# A nanobody loop on the helices of a repeat protein

A single helical alanine stood out at this site, making backbone hydrogen bonds with the binder while hydrophobic side chains packed against it. It belonged to the target, a tetratricopeptide repeat protein from Megasphaera stantonii. All structures and binding effects described here were computed rather than measured.

Target: MRPQNNLGYLYEMGKGVEKDEARAAALYEQAAFAGDGPAQNNLGQLYRDGRGVAQDLQQAAYWFALSAASGYTEGIKNYIHALEHGEGVRQDTQQAAYWHNMLHELEKP

Starting nanobody: QVQLVESGGGLVQAGDSLRLSCAASGRTFSNSDMGWFRQALGKEREFVAVINWSGDSTYYTDSVKGRFTISRDNAKNTVYLQMNSLKPEDTAVYYCARTPVRVRFPVADPILYLYWGQGTQVTVSS

Structure prediction before any mutation:
């Protein structure tokens, strides 16, 4: 994980600092544009929930898709959920099935 | 600013070849996967081909396999689509697209592509 993602998490949760979800979002964005899969997922969650940024389900799905494409398993799970429920993307159960299979392959011992 | 400019489209006859080029500007071209998409009149935009940041991995939609070749020249910040044995069904506006970062699994999903060109028309007459 990039240092900006780690610091973003501390601000998101208020661990050792005052909780500041807007600052968390800014830090996650820096890491996300550097290709950090966990940061992309965390930023997606903030957009999904409207925490630190205005809620934007399309932005959430976009960042979940990038996190999934990085191979980050939590990002894959979140993108599957978006695809199955049409949250920020058109519902697509066939593409969700593809990511279900990818998740299964990545979780094999 | 990231910009993508396609060129090389035109009117050709079935069986002809065309080579599309996409010039990318902006920072660090080699930090992006590049794709080609197309949209025929009255249809949804569809995936054609993708090439990863280093050029060593490619993926094509089934209808163009064996006929189209995607390539990239990182020194010239350019991606190409060589289209051979063109069919009337290949008639479409062709779009170059670029991911904001390198991805591990370059898939056909257009949501992964943040930057898009304006498109170039390819028309194949019978």
């Amino acid at each position: 994980m990039r240092p900006q993602n780690n610091l973003g998490y501390l601000y998101e949760m208020g661990k050792g600092v005052e909780k500041d979800e807007a600052r968390a979002a800014a830090l996650y964005e820096q890491a996300a544009f550097a290709g950090d899969g966990p940061a992309q997922n965390n930023l997606g969650q903030l957009y999904r929930d409207g925490r630190g940024v205005a809620q934007d389900l399309q932005q959430a799905a976009y960042w979940f898709a990038l996190s999934a494409a990085s191979g980050y398993t939590e990002g894959i799970k979140n993108y599957i959920h978006a695809l199955e429920h049409g949250e920020g993307v058109r519902q697509d159960t066939q593409q969700a099935a593809y990511w279900h299979n990818m998740l299964h392959e990545l979780e094999k011992p | 600013q990231v910009q993508l400019v396609e060129s090389g489209g035109g009117l050709v006859q079935a069986g002809d070849s065309l080579r599309l080029s996409c010039a990318a500007s902006g920072r660090t071209f080699s930090n992006s996967d590049m794709g080609w998409f197309r949209q025929a009149l009255g249809k949804e935009r569809e995936f054609v081909a993708v090439i990863n940041w280093s050029g060593d991995s490619t993926y094509y939609t089934d209808s163009v396999k064996g006929r189209f070749t995607i390539s990239r020249d990182n020194a010239k910040n350019t991606v190409y689509l060589q289209m051979n044995s063109l069919k009337p069904e290949d008639t479409a506006v062709y779009y170059c697209a670029r991911t904001p970062v390198r991805v591990r699994f370059p898939v056909a999903d257009p949501i992964l592509y943040l930057y898009w060109g304006q498109g170039t028309q390819v028309t194949v007459s019978s």

Numbering runs sequentially along each chain and follows no antibody scheme. The alanine, target Ala69, paired with the backbone of Arg104 and Phe105 in the binder's CDR3 loop, which lay across a largely hydrophobic surface from target Phe33 to Trp99. Each mutant of the binder was made from, and compared with, the running best, initially the starting nanobody.

## The flanks of CDR3

In silico, the affinity of the Pro100Ala, Asp109Thr, Leu114Gly mutant declined relative to the running best. Binder Pro100 had rested on target Phe33 and Leu66, Asp109 had hydrogen-bonded to target Tyr79, and Leu114 had covered target Tyr62. The mutant could not be placed reliably, so lost packing from the smaller side chains was only an inference.

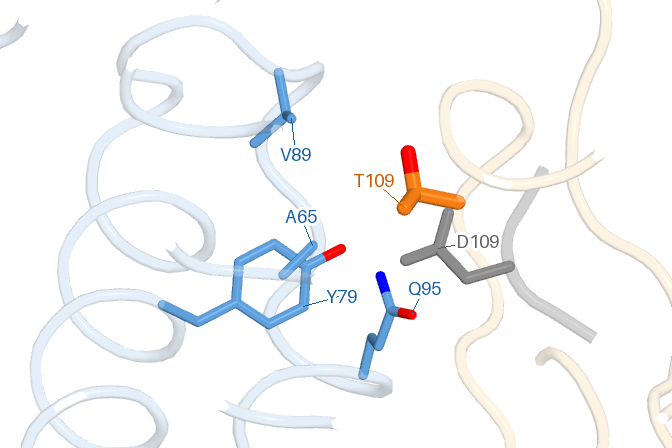
Asp109Thr near target Tyr79 and Gln95, with the old side chain gray, the new one orange and target residues blue. Here and below, any dashes link polar atoms that lie close in one sampled model; only those that persist from model to model count as bonds in the text.

Taken together, Val101Thr, Val107Leu and Leu114Gln appeared to disfavor predicted binding. The original side chains had lain against target Phe33 and Gly35, Trp99, and Tyr62, respectively. No dependable structure emerged, but threonine and glutamine may have brought polar groups onto aromatic surfaces without supplying partners for them.

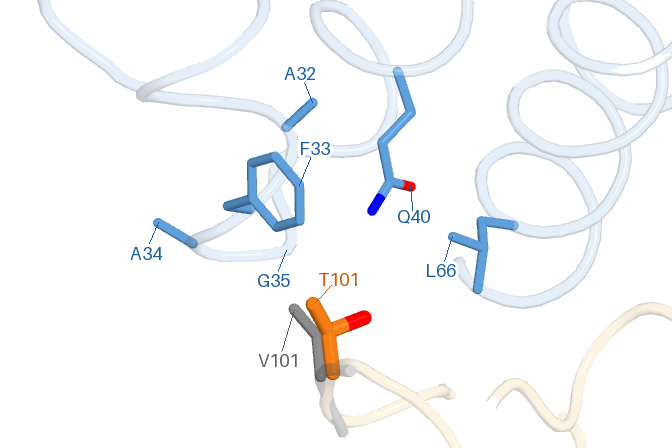
Val101Thr beside target Phe33, Gly35 and Gln40.

## The loop tip over target Ala69

With Met34Ala, Phe105Leu and Leu114Lys, modelled binding deteriorated. Binder Phe105 had packed against target Gly71, Met102 and Leu106, whereas binder Met34 had made no lasting contact. Leucine might have covered that patch less fully than a ring, though the pose was uncertain and any of the substitutions could have been responsible.

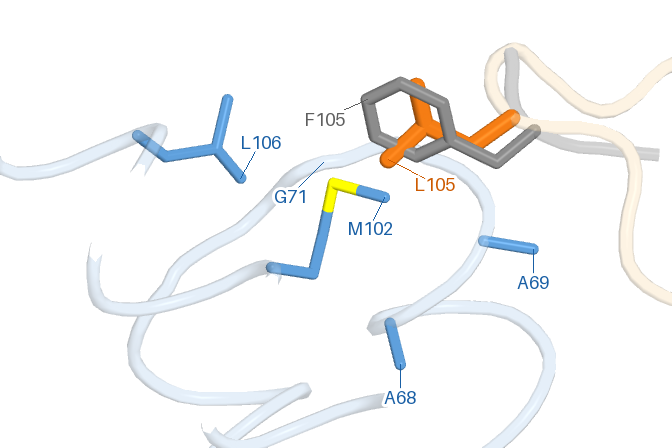
Phe105Leu among target Gly71, Met102 and Leu106.

The Ser30Arg, Phe105Tyr mutant lost predicted affinity. Binder Ser30, in CDR1, had not steadily touched the target, and tyrosine added only a hydroxyl to the ring beside target Met102 and Leu106. Without a trustworthy pose, the contacts did not explain the loss.

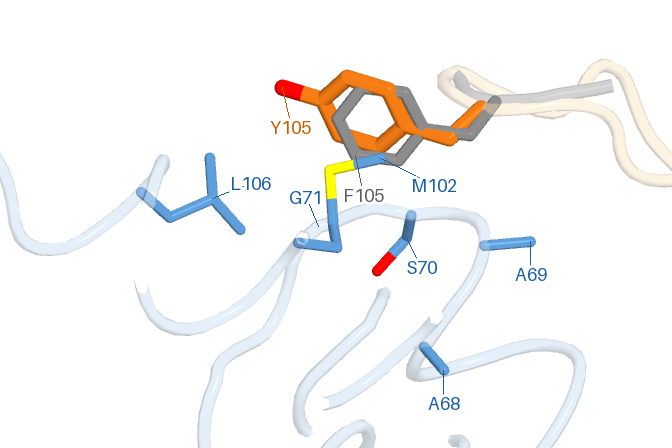
Phe105Tyr near target Ala69, Met102 and Leu106.

In the Val103Glu, Arg104Phe mutant, the computed interaction was greatly weakened. Binder Val103 had packed on target Ala69, while Arg104 had bonded to that alanine's backbone and leaned on target Ser70. The new arrangement was unresolved, but burying a glutamate's charge against alanine would plausibly be costly.

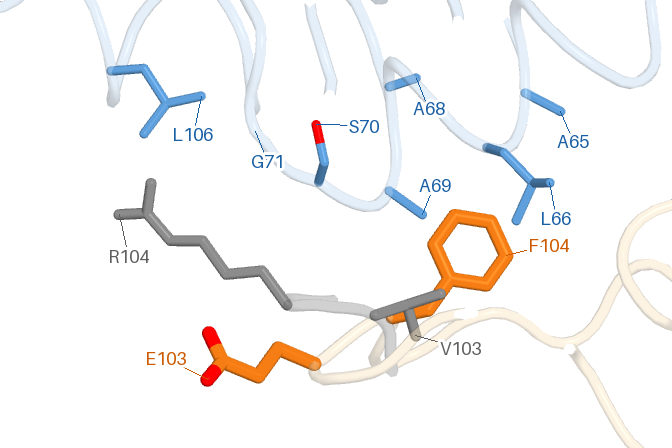
Val103Glu and Arg104Phe, laid onto the earlier design's pose, near target Ala69 and Ser70.

## The surface from target Ala65 to Trp99

According to the model, Arg104Ala, Ile111Val and Leu112Met likely diminished binding by a wide margin. Binder Ile111 had fitted against target Ala61, Tyr62 and Ala65, and Leu112 against target Ala65, Leu66 and Ala69. Alanines let a partner approach a helix closely, so even conservative changes of shape may have spoiled the fit, although no reliable pose confirmed this.

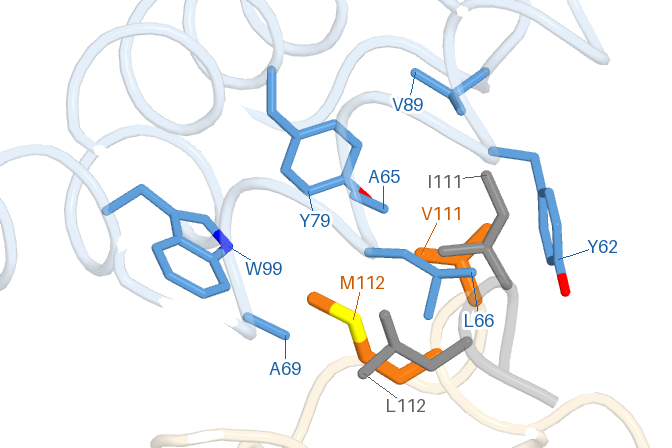
Ile111Val and Leu112Met against target Tyr62, Ala65, Leu66 and Ala69.

In silico, affinity fell steeply for the Val103Ile, Asp109Val, Ile111Tyr mutant. Valine could not reproduce the aspartate's hydrogen bond to target Tyr79, and the other substitutions added bulk where the binder had met target Ala69 and Ala65. Crowding was one possible cause, but the complex was too uncertain to show it.

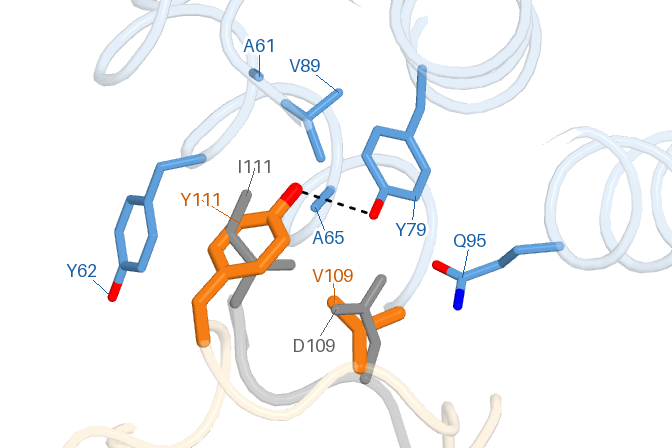
Asp109Val and Ile111Tyr near target Tyr62, Tyr79 and Gln95.

As a set, Phe105Gly, Val107Leu and Asp109Leu appeared strongly unfavorable to predicted binding. Glycine removed the ring that had covered target Met102 and Leu106, and may have loosened the backbone bonded to target Ala69. With no settled pose, the effects of the leucines near target Trp99 and Gln95 remained unknown.

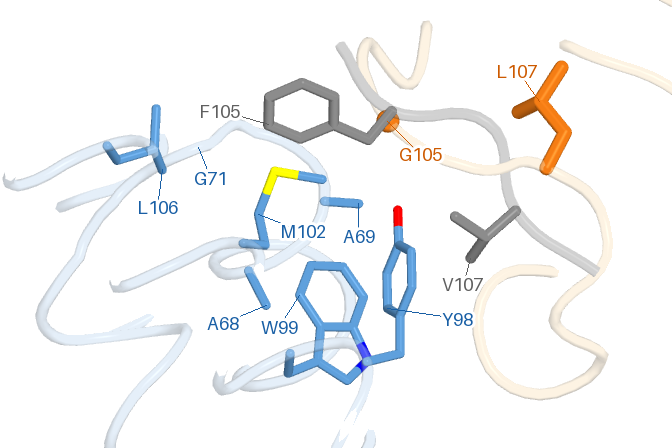
Phe105Gly and Val107Leu near target Trp99, Met102 and Leu106.

## The loop beside target Trp99 and Met102

With Ser30Arg, Phe105Tyr and Pro106Ala, modelled binding improved greatly, and this mutant became the running best. Binder Pro106 had made no steady contact, but Ala106 packed on target Tyr98 and Trp99. Binder Tyr105 kept the backbone bond and the contacts with target Gly71 and Met102, trading target Leu106 for packing on Ala69, Ser70 and Trp99. Elsewhere in the binder, Asp109 exchanged packing on target Gln95 for a hydrogen bond and Leu114 reached target Phe33, while Arg104 lost target Ser70 and Ile111 lost target Ala61.

Ser30Arg and Phe105Tyr had fared poorly as a pair, so Pro106Ala made the difference in this background. Proline restricts the backbone, and removing it may have let the loop settle against the target's aromatic rings.

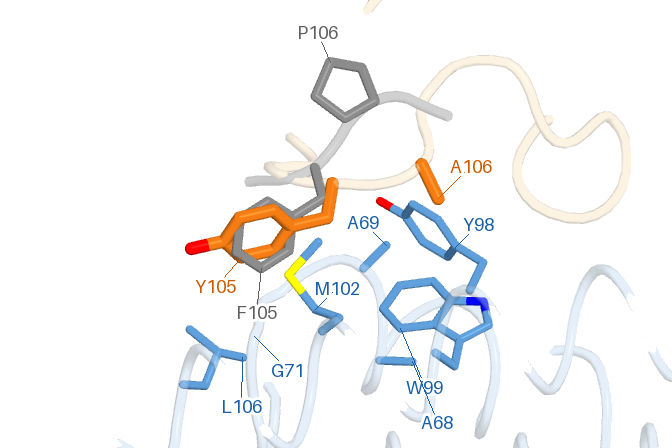
Phe105Tyr and Pro106Ala near target Ala69, Tyr98 and Trp99.

The Pro100Ile, Tyr105Met, Ala106Met mutant lost much of its predicted affinity. It altered the contacts with target Phe33, Ala69 and Trp99 at once and yielded no convincing pose. A long methionine may have been too large where alanine had nestled against target Tyr98 and Trp99.

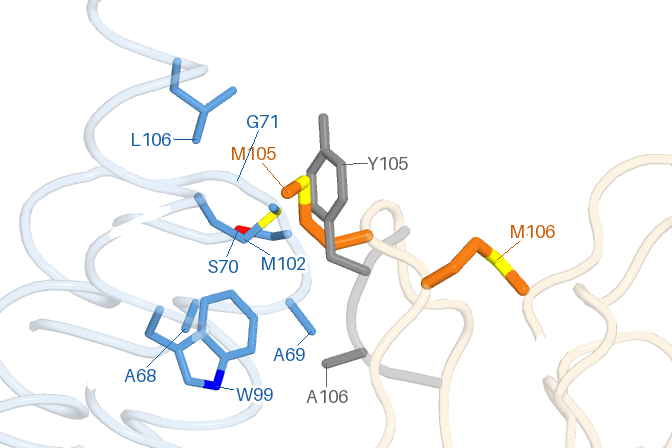
Tyr105Met and Ala106Met near target Ala69, Trp99 and Met102.

## Along the alanine-rich target helix

In the Leu112Phe, Tyr115Ile mutant, the computed interaction was severely weakened. Binder Leu112 had sat on target Ala65, Leu66 and Ala69, whereas Tyr115 had only grazed target Phe33. That made the rigid phenylalanine the likelier cause, though neither substitution was tested alone and the new geometry was unclear.

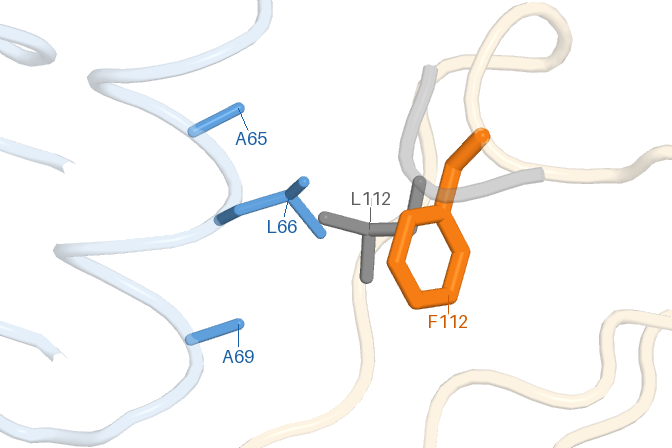
Leu112Phe over target Ala65, Leu66 and Ala69.

The model suggested that Arg104Trp and Leu112Tyr likely diminished binding sharply. In the running best, Arg104 touched the target only through its backbone. No firm pose was found, but another poor result with a ring at binder position 112 suggested limited room against the helix.

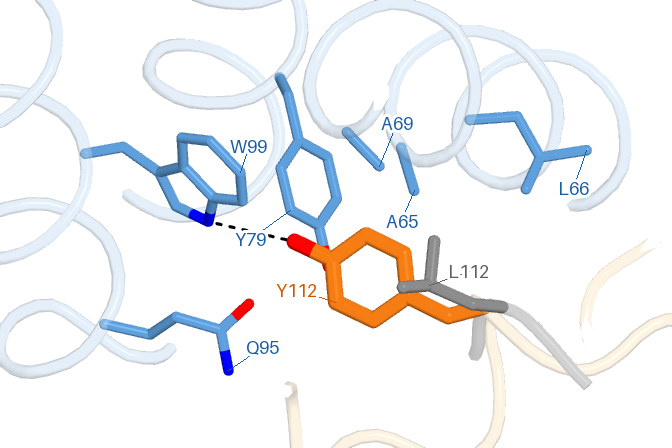
Leu112Tyr near target Ala65, Leu66, Ala69 and Tyr79.

In silico, the affinity of the Val103Leu, Tyr105Gly, Asp109Leu mutant dropped far below the running best. Gone were the ring that had spanned target Ala69 to Met102 and the carboxylate bonded to target Tyr79 and Gln95. The mutant's placement was uncertain, but glycine at binder position 105 had again accompanied a large loss.

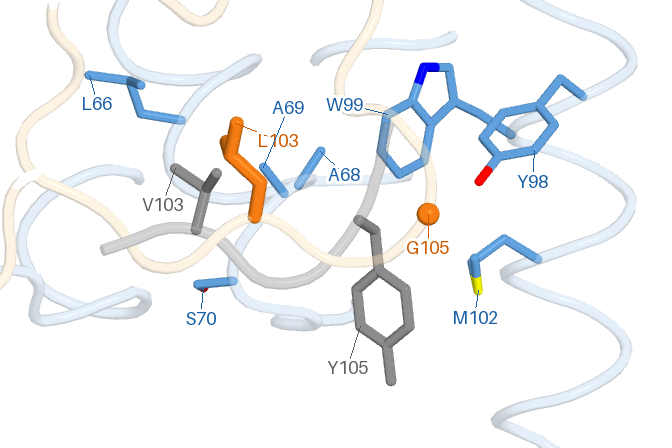
Val103Leu and Tyr105Gly near target Ala69, Trp99 and Met102.

In combination, Tyr105Phe, Ile111Leu and Tyr115Glu appeared to disfavor predicted binding heavily. They removed the tip's hydroxyl, reshaped the side chain on target Tyr62, Ala65 and Tyr79, and put a charge near target Phe33. No credible structure helped to separate these effects.

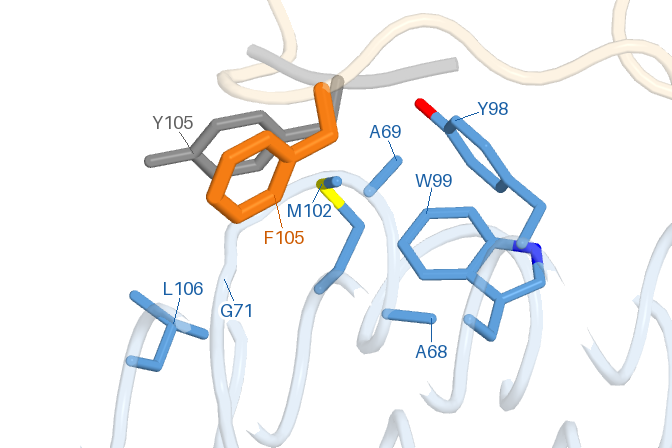
Tyr105Phe near target Ala69, Tyr98, Trp99 and Met102.

With Tyr105Phe, Ile111Tyr and Leu112Ile, modelled binding deteriorated greatly. Binder Phe105 returned to target Leu106 and gave up packing on target Ala69, Ser70 and Trp99. Binder Tyr111 left target Ala65 and reached Ala61 and Val89, while binder Ile112 kept the leucine's partners.

Some starting contacts reappeared, including binder Val107 on target Trp99, but binder Ala106 lost that tryptophan, and binder Pro100 and Leu114 lost target Phe33. The loop seemed to have shifted into a less favorable seat, with effects well beyond the substituted positions.

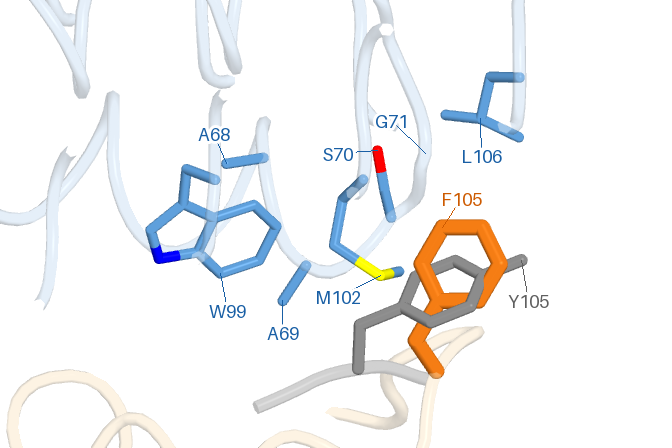
Tyr105Phe beside target Ser70, Gly71, Met102 and Leu106.

## The edges at target Gln95 and Phe33

The Phe29Ile, Met34Ser, Asp109Leu mutant gained predicted affinity and became the running best. Binder Leu109 packed on target Gln95 in place of the hydrogen bonds to target Tyr79 and Gln95, and neither CDR1 position made steady contact before or after. Those bonds may barely have repaid the cost of stripping water from aspartate, although indirect CDR1 effects could not be excluded. Both earlier mutants with Asp109Leu had also carried Gly105, a reminder that a losing combination can hide a tolerable substitution.

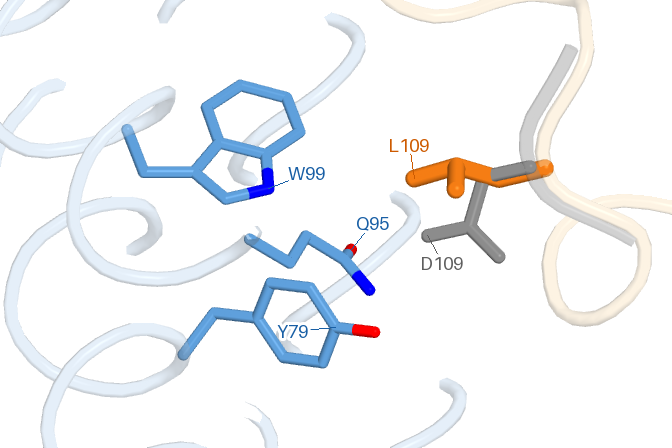
Asp109Leu among target Tyr79, Gln95 and Trp99.

In the Arg102Thr, Leu114Lys mutant, the computed interaction was strengthened, and both substitutions were kept. Binder position 102 had no steady partner in either form, and Lys114 retained target Phe33 while losing target Tyr62. These contacts did not explain the gain. Leu114Lys had also appeared in an earlier losing mutant, so its own contribution remained open.

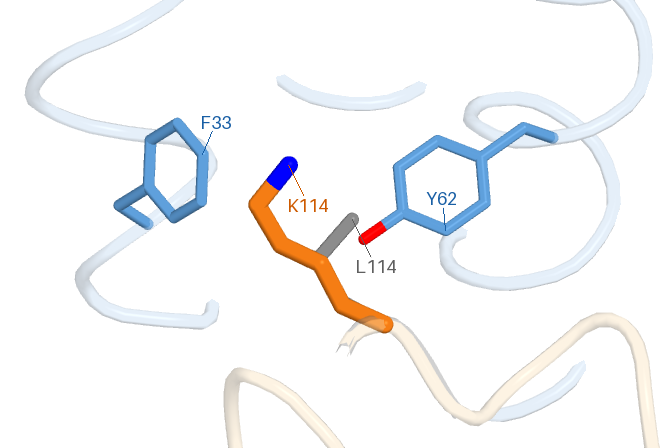
Leu114Lys beside target Phe33 and Tyr62.

## The whole interface

The overall best design carried Phe29Ile, Ser30Arg, Met34Ser, Arg102Thr, Phe105Tyr, Pro106Ala, Asp109Leu and Leu114Lys. Its predicted binding was far better than the starting nanobody's, and its interface was modelled with confidence.

Final nanobody: QVQLVESGGGLVQAGDSLRLSCAASGRTIRNSDSGWFRQALGKEREFVAVINWSGDSTYYTDSVKGRFTISRDNAKNTVYLQMNSLKPEDTAVYYCARTPVTVRYAVALPILYKYWGQGTQVTVSS

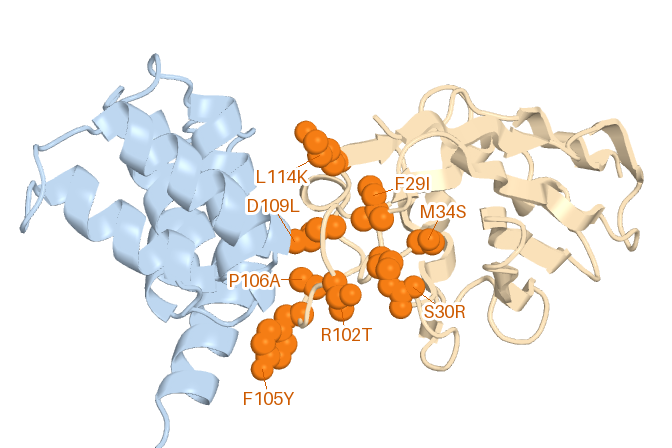
The final complex, with the target pale blue, the binder pale orange and side chains that differ from the start as orange spheres.

The predictions favored a CDR3 that paired the backbone of positions 104 and 105 with target Ala69 and laid aliphatic Val103, Ile111 and Leu112 along the same helix. At the tip they favored an aromatic residue at 105, tyrosine in the best design, followed by a small alanine against target Tyr98 and Trp99, the best-supported single substitution.

Binder Pro100 and Val101 covered target Phe33, and framework Glu44, never varied, formed a salt bridge with target Arg90. The edges allowed more choice: leucine at 109 ended up against target Gln95 and Trp99, and position 114 accepted leucine or lysine.

The choices to avoid, all inferred from combined substitutions, were glycine at 105, proline or a bulky residue after Tyr105, aromatic rings at 111 or 112, and a negative charge at 103.